A binder at this site has to cover exposed aromatic rings and methionines while also accommodating the basic side chains and backbone polar groups among them. The target is a YdhG-like domain-containing protein from the Patescibacteria group, and the binder is a nanobody.

Target sequence: MKTYKDINEYIKAIPKEFSPKVKEMREISKKLVPRGVESIKYGMPTIELNGKNFIHFASMKGHLGFYPAPSGIKAVEEELKKKGISFSKGCIRFPYDKPLPVPLITKVIKFRLKEEKSK

Starting nanobody: QVQLQESGGGLVQAGGSLRLSCAASGNISSEAAFGWYRQAPGKERELVAGILSEYNTDYADSVKGRFTISRDNAKNTVYLQMNSLKPEDTAVYYCAVDEYLSFGYSGKNAYWGQGTQVTVSS

The predicted pose of the binder on its target:
């Protein structure tokens, strides 16, 4: 049974081959969302902003799952299709055997930050 | 469009076990989150357990160590194994799925089942 109090505990508990991408996504998130608060929701790493869930990311069996909310995915949907990056309405899937597309992730997070400022 | 059907509820003696199943119809992403919630008479619905993957589970403090959530993507089914049942576990148990994870465990954009009754006698 897997329950985590924080992202550090999550990283220790997942298979070691998955942890590098979780760590990398965590560092990207800290840099781009310096006022964000780390937590665990749905049993996965979460960044909260202004008391609300902002983004999630999680180690899945075949990929790192990135949950930037449906609006974040829609904002980059054409680029995802053009680059052949797998996604659903709520999740972008990053294969473990490929580098994270940091410029794309940055674009998504910046869109979400701008969206939150307009609220 | 997603439809959820719970099963496996019933009457059981305290200390006993039940296994709830939630079968989903339609296409559900392997990255969708499922949750089991319960509502006792006169109380608000509360999260019991949530699952995204075998590495991403969450439990209410009141059920930790006794309940186990699991998922079979091939069968599009989520299970709740409930052991060491107590009269306080008596409630209607609901399954929900959230494909978007835009709101946490609030259930705001989730599809819900109709519920299955669990009654634990003393």
């Amino acid at each position: 049974m897997k329950t985590y109090k924080d992202i550090n505990e999550y990283i220790k508990a997942i298979p070691k081959e998955f942890s590098p991408k979780v760590k990398e996504m965590r560092e990207i998130s800290k840099k781009l969302v310096p006022r964000g608060v780390e937590s665990i929701k749905y049993g996965m790493p979460t960044i909260e902003l202004n008391g609300k869930n902002f983004i999630h990311f999680a180690s899945m069996k075949g990929h790192l799952g990135f949950y930037p909310a449906p609006s974040g995915i829609k904002a980059v949907e054409e680029e995802l299709k053009k680059k052949g990056i797998s996604f659903s309405k709520g999740c972008i899937r990053f294969p473990y055997d490929k580098p994270l597309p940091v410029p794309l992730i940055t674009k998504v997070i910046k869109f979400r930050l701008k969206e939150e400022k307009s609220k | 469009q997603v439809q959820l059907q719970e099963s496996g509820g019933g009457l059981v003696q305290a200390g006993g076990s039940l296994r709830l199943s939630c079968a989903a119809s339609g296409n559900i992403s392997s990255e969708a989150a499922f949750g089991w919630y319960r509502q006792a008479p006169g109380k608000e619905r509360e999260l019991v357990a949530g699952i995204l993957s075998e590495y991403n589970t969450d439990y209410a403090d009141s059920v930790k160590g006794r309940f186990t959530i699991s998922r079979d993507n091939a069968k599009n089914t989520v299970y709740l194994q409930m052991n060491s049942l107590k009269p306080e576990d008596t409630a209607v148990y609901y399954c929900a799925v959230d494909e978007y994870l835009s709101f946490g465990y609030s259930g705001k954009n989730a599809y819900w089942g109709q519920g299955t009754q669990v009654t634990v006698s003393s």

Residues are numbered sequentially along each chain, without an antibody numbering scheme. Every structure and binding outcome here is computed rather than measured.

## Design 1: E31D, A33L

In CDR1, E31 forms a salt bridge with target R93 and rests against target Y67 and C91, while A33 touches target Y42. Together the substitutions are predicted to boost binding, and this becomes the parent sequence. D31 keeps the glutamate's contacts and adds a hydrogen bond to target S88, and L33 stays against Y42. Binder E99 and F103 also gain contacts. The shorter acid and larger hydrophobe may both fit better, though their contributions cannot be separated.

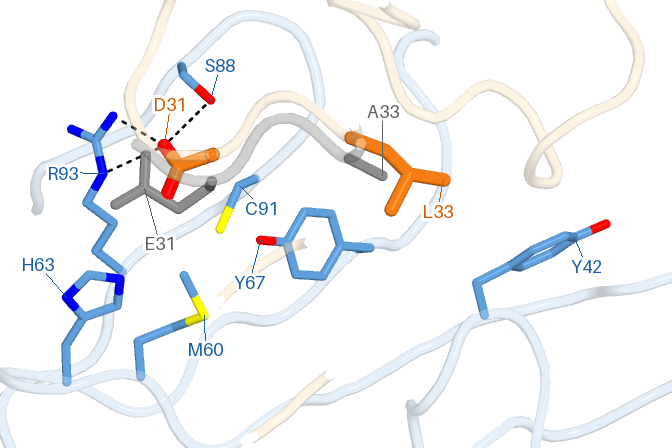
E31D and A33L near target Y42, Y67, S88 and R93, with old side chains gray, new ones orange and target residues blue. Here and below, any dashes link polar atoms that lie close in one sampled model; the text goes by what most predictions agree on, which may be fewer bonds.

## Design 2: N56Y, Y100E, L101I

N56 in CDR2 hydrogen-bonds to target Y10 and the G43 backbone. In CDR3, Y100 lies against target P70 and K89, and L101 against target M44 and Y67. Predicted affinity falls sharply, so the parent sequence stays. The pose shifts: Y56 spreads across more target surface, but I101 leaves M44, and binder L52 and S53 leave target M60. The bulky ring or the branched isoleucine may displace neighbors.

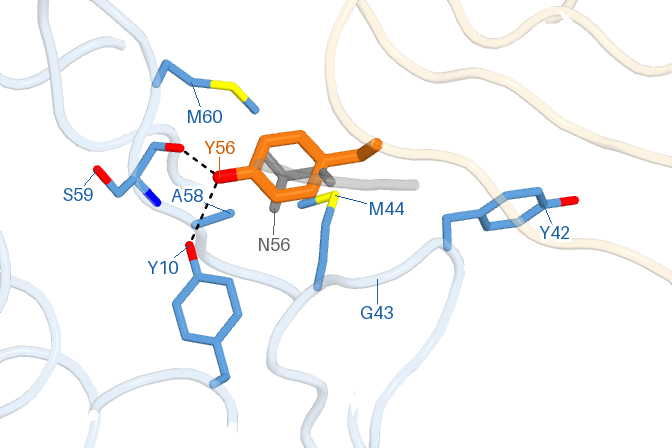
N56Y with target Y10, G43, M44, A58, S59 and M60.

## Design 3: T57I, N109D

T57 in CDR2 hydrogen-bonds to the backbone of target K2, while N109 in CDR3 has no steady partner. Computed binding is essentially unchanged, and neither substitution is kept. I57 trades the hydrogen bond for nonpolar contact with K2, perhaps an even exchange. D109 remains unengaged, and binder E99 loses its salt bridge to target K89.

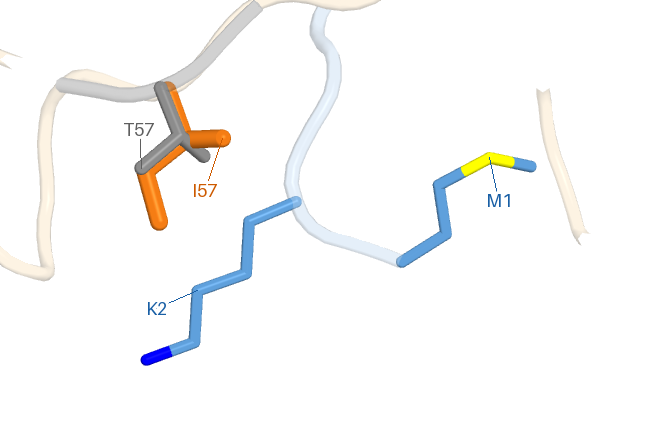
T57I beside target M1 and K2.

## Design 4: D31S, Y55T, S102G

D31 pairs with target R93. Y55 in CDR2 sets its ring against target P15 and F18 and bonds through its backbone to target Y4, while S102 in CDR3 only grazes target P70. The result is a large predicted loss, and the design is dropped. No reliable pose emerges, so new contacts cannot be read. Removing a charge pair and an aromatic contact together plausibly leaves too little anchorage.

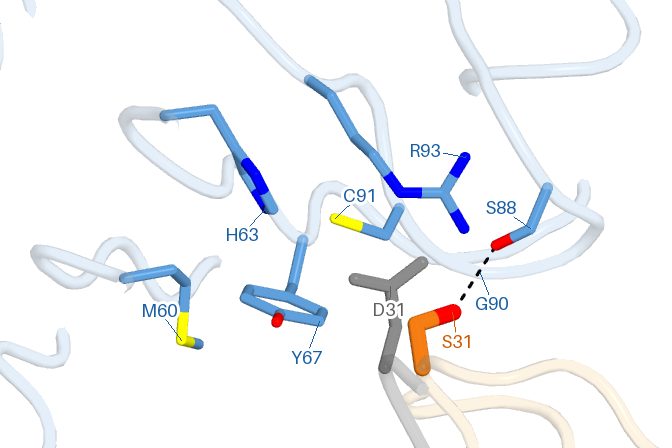
D31S with target Y67, S88, C91 and R93.

## Design 5: D58Y, Y100A

D58 in CDR2 touches target Y42, and Y100 touches target P70 and K89. The design performs about as well as the parent sequence in silico and is not adopted. Y58 stays against Y42, and A100 still reaches P70, suggesting that position 100 can do without a ring. Binder S29 gains a hydrogen bond to target R93 as D31 loses its bond to target S88.

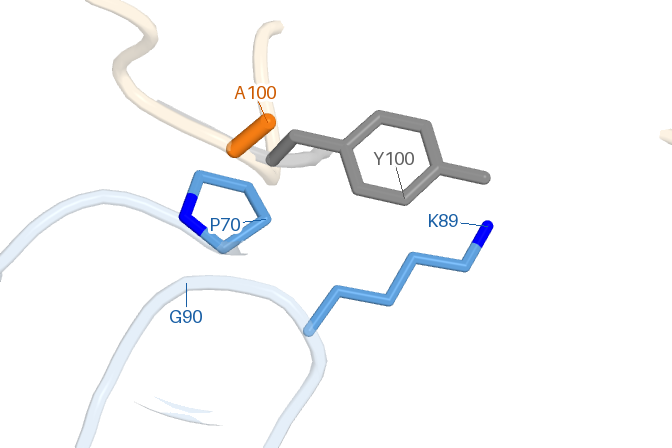
Y100A beside target P70, K89 and G90.

## Design 6: Y100A, Y105F, N109D

All three sit in CDR3, where Y100 contacts target P70 and K89, Y105 brushes target Y42, and N109 is unengaged. Computed binding goes up, making this the parent sequence. F105 now lies against target F54, H56 and A69, while binder F103 leaves target N53 and A69. A100 retains P70, and D109 lightly approaches P70 and K89. Shedding the hydroxyl may make ring 105 easier to bury. The other two substitutions appeared earlier in neutral designs, which points toward Y105F without isolating it.

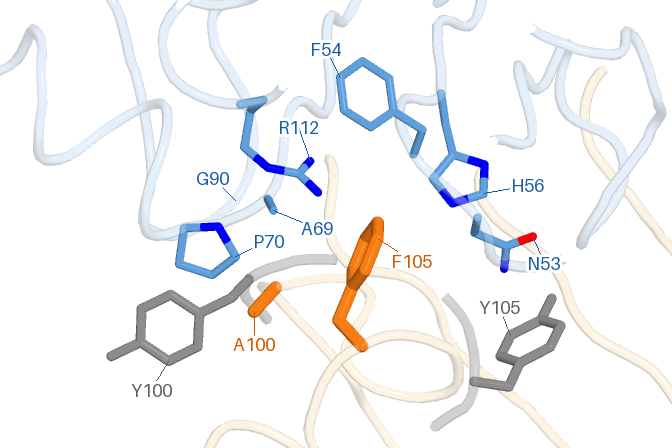
Y105F and Y100A with target F54, H56, A69 and P70, the old binder laid onto the new pose.

## Design 7: E99L, D109N

E99 in CDR3 shares a backbone hydrogen bond with target G90, and D109 sits loosely near target P70 and K89. This pair underperforms in silico and is discarded. L99 loses the backbone bond, although N109 gains a hydrogen bond to K89. The lost bond, or the removal of two negative charges near a lysine, could account for the result.

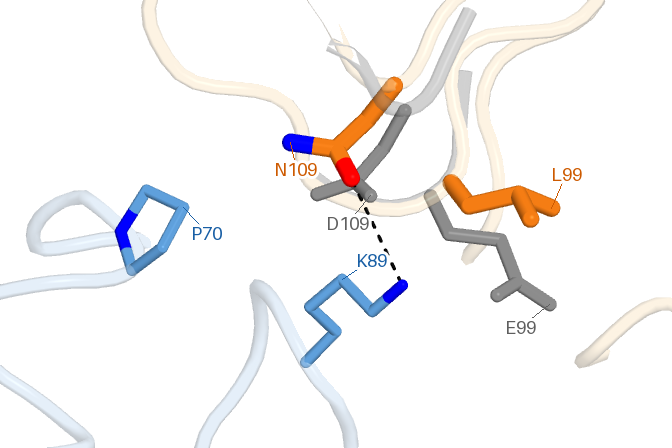
D109N and E99L with target P70 and K89.

## Design 8: D31R, F105L

D31 forms the salt bridge with target R93, and F105 covers target F54, H56 and A69. The substitutions are predicted to diminish binding greatly, leaving the parent sequence in place. R31 reaches target M60 and H63 but puts a positive charge beside R93. L105 moves over to target Y42. Turning attraction into repulsion is a likely cause, with the vacated patch a possible contributor.

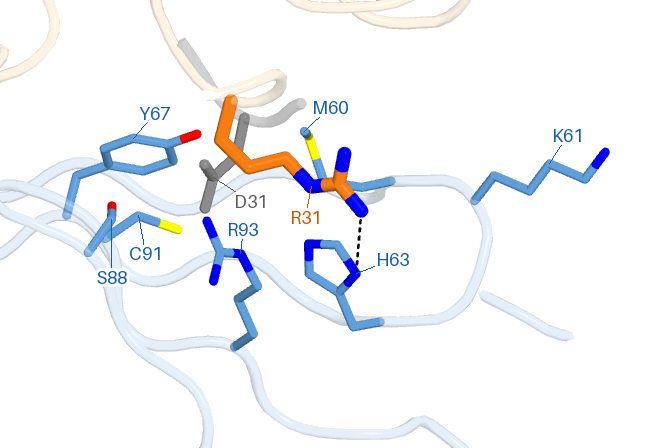
D31R with target M60, H63, Y67 and R93.

## Design 9: Y55G, F105Y, D109S

Y55 rests on target P15 and F18, F105 on target F54, H56 and A69, and D109 is near target K89. A steep predicted loss follows, and nothing is carried forward. The model finds no trustworthy arrangement of the complex. Glycine removes a ring and loosens the backbone, while tyrosine brings a hydroxyl to a largely nonpolar contact, so both loops may be unsettled.

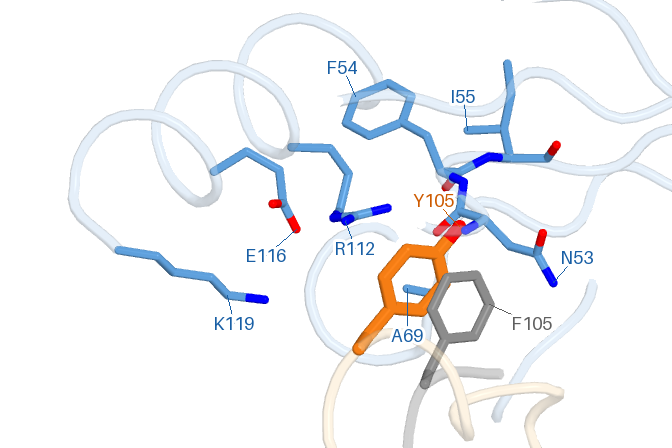
F105Y with target N53, F54, A69 and R112.

## Design 10: Y55G, F105Y

The same two rings change, Y55 at target P15 and F18 and F105 at target F54, H56 and A69, while D109 is retained. Computed binding again drops far below that of the parent sequence, which stands. In a shifted pose, G55 only skims target K2, Y105 has no steady partner, and binder L52 leaves target M60 and Y67. The previous loss therefore does not require D109S.

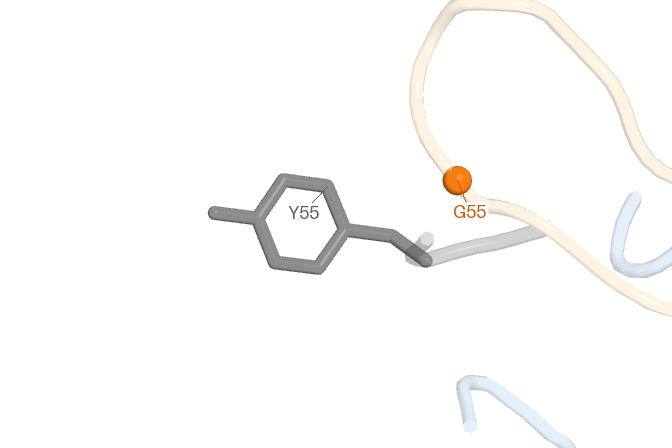
Y55G, with the old binder laid onto the new pose and no target residue close enough to draw.

## Design 11: L33P, D58E, F103L

L33, D58 and F103, one from each CDR, all touch target Y42, and D58 also hydrogen-bonds to its backbone. Predicted affinity falls, and the design is set aside. E58 preserves that bond and reaches target K41, but P33 makes only slight contact with Y42, and L103 moves to target N53, F54 and A69. Thinner coverage of Y42 or proline's backbone constraint may be responsible.

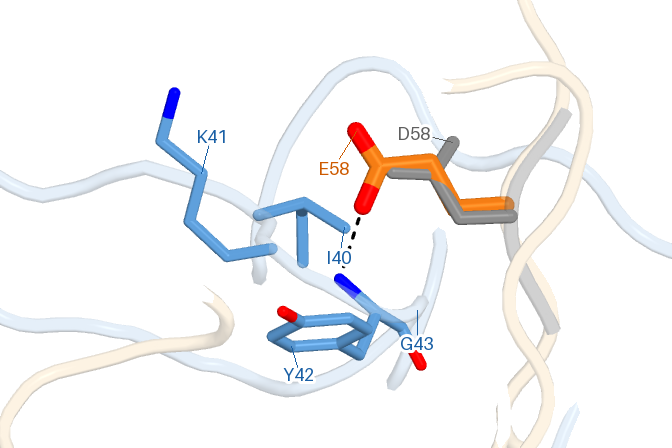
D58E beside target K41, Y42 and G43.

## Design 12: Y55G, F105P

Y55 contacts target Y4, P15 and F18, and F105 contacts target F54, H56 and A69. The design underperforms severely in silico and is not kept. G55 retains the backbone bond to Y4 but loses P15 and F18, and P105 has no lasting contact. Binder L52, S53 and N56 also lose contacts. The backbone bond alone seems insufficient, although position 105 has changed in every design with Y55G.

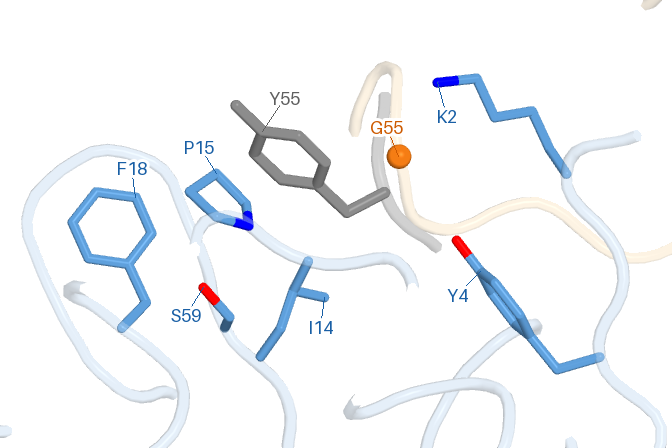
Y55G with target Y4, I14, P15 and F18.

## Design 13: N56V, T57L, D58P

This polar stretch of CDR2 hydrogen-bonds to the target: N56 to Y10 and the S59 backbone, T57 to the K2 backbone, and D58 to the Y42 backbone. Computed binding goes down, so the parent sequence remains. The pose shifts and these bonds disappear. V56 and P58 meet target M1, and L57 meets target Y42. Nonpolar contacts apparently cannot replace the directional bonds that position this loop.

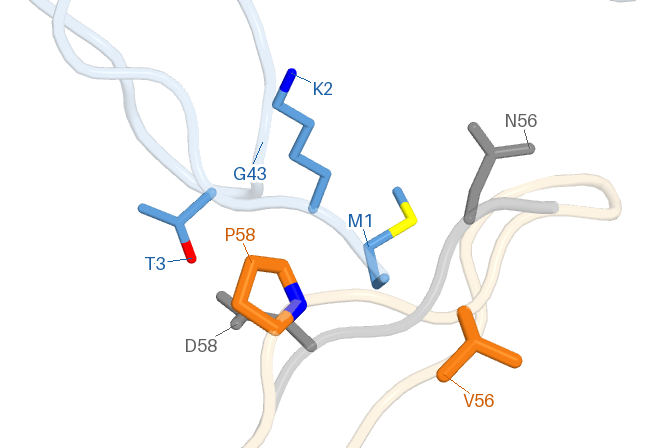
N56V and D58P with target M1, K2, T3 and G43, the old binder laid onto the new pose.

## Design 14: D58Y, F103Q

D58 and F103 both touch target Y42, with D58 also bonding to its backbone. The pair brings a predicted gain and becomes the parent sequence. Y58 gives up that bond but stays against Y42. Q103 bonds to Y42 through its own backbone and also hydrogen-bonds to the backbone of target N53, while binder L101 gains contact with Y42. D58Y appeared in a neutral design earlier, so the glutamine's polar contacts are an appealing but unproven explanation.

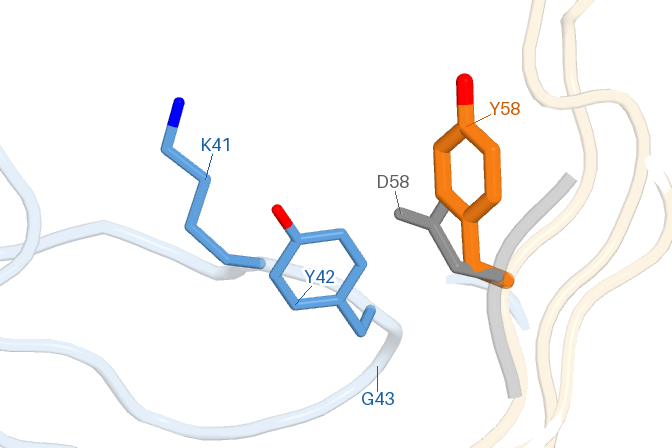
D58Y beside target K41, Y42 and G43.

## Design 15: Y55L, L101Y, S102D

Y55 lies against target P15 and F18, and L101 sits among target Y42, M44, H56 and Y67. S102 lightly touches target N53, H56, A69 and P70. These substitutions are predicted to diminish binding and are not retained. L55 and Y101 keep their predecessors' partners, and D102 adds backbone hydrogen bonds to target N53 and H56, though binder Q103 loses its bond to Y42. The contacts do not clearly explain the loss.

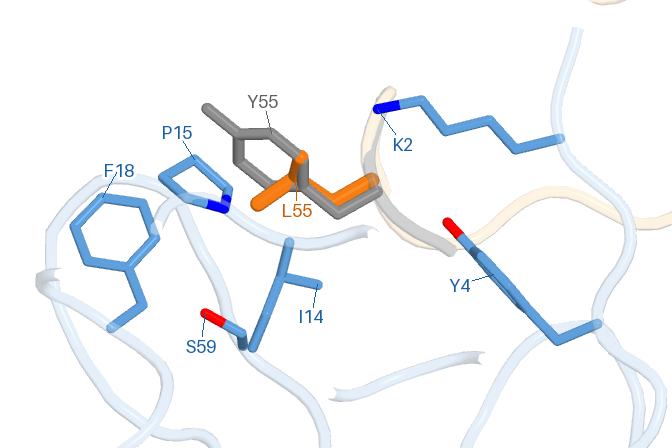
Y55L with target Y4, P15, F18 and S59.

## Design 16: L52F, T57W, S102Y

L52 in CDR2 nestles against target M44, M60 and Y67, T57 bonds to the target K2 backbone, and S102 sits loosely near target A69. Predicted affinity falls steeply, and the parent sequence is unchanged. F52 keeps the same partners, W57 moves to target T3, and Y102 contacts target A69 and E116. However, binder S53, K64 and Q103 each lose an interaction, suggesting that the added rings crowd the interface.

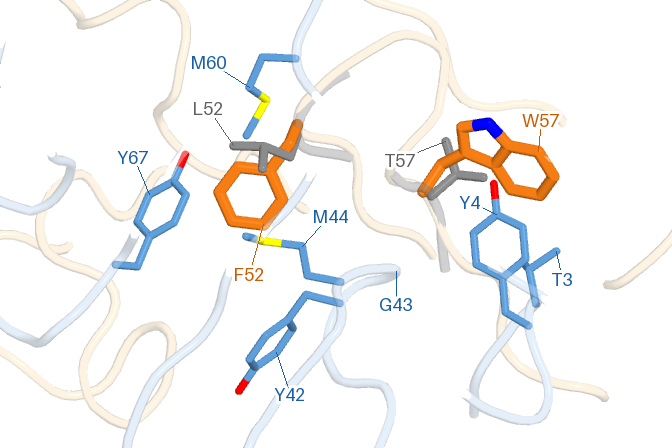
L52F and T57W with target T3, M44, M60 and Y67.

## The best design and the site's preferences

Design 14 is the best overall, carrying E31D, A33L, D58Y, Y100A, F103Q, Y105F and N109D. Its modelled interface is confident, and it far outperforms the starting nanobody in silico.

Final sequence: QVQLQESGGGLVQAGGSLRLSCAASGNISSDALFGWYRQAPGKERELVAGILSEYNTYYADSVKGRFTISRDNAKNTVYLQMNSLKPEDTAVYYCAVDEALSQGFSGKDAYWGQGTQVTVSS

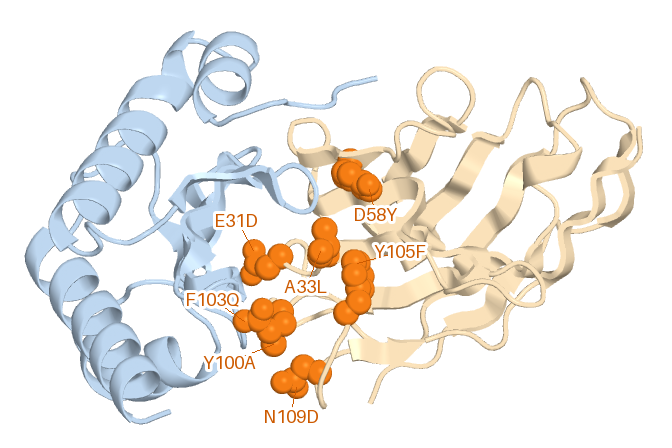
The whole final complex, with the target pale blue, the binder pale orange and side chains that differ from the start as orange spheres.

Because substitutions come in groups, preferences at single positions are inferences. The predictions favor an acid at binder position 31, facing target R93, and probably another at 109, which in the final model forms a salt bridge with target K89. They favor leucines at binder 52 and 101 against target M44 and Y67, and tyrosine at binder 55 over target P15 and F18.

Target Y42 gathers nonpolar contacts from binder L33, framework L47, Y58, L101 and F105, the last having moved from its earlier patch. Compact polar side chains suit binder 56, which bonds to target Y10 and S59, and a glutamine suits binder 103, beside target N53. Alanine suffices at binder 100.

The predictions argue against a positive charge facing target R93, stripping the rings from binder 55 and 105, making binder 56 to 58 wholly nonpolar, and crowding several large aromatics into the interface at once.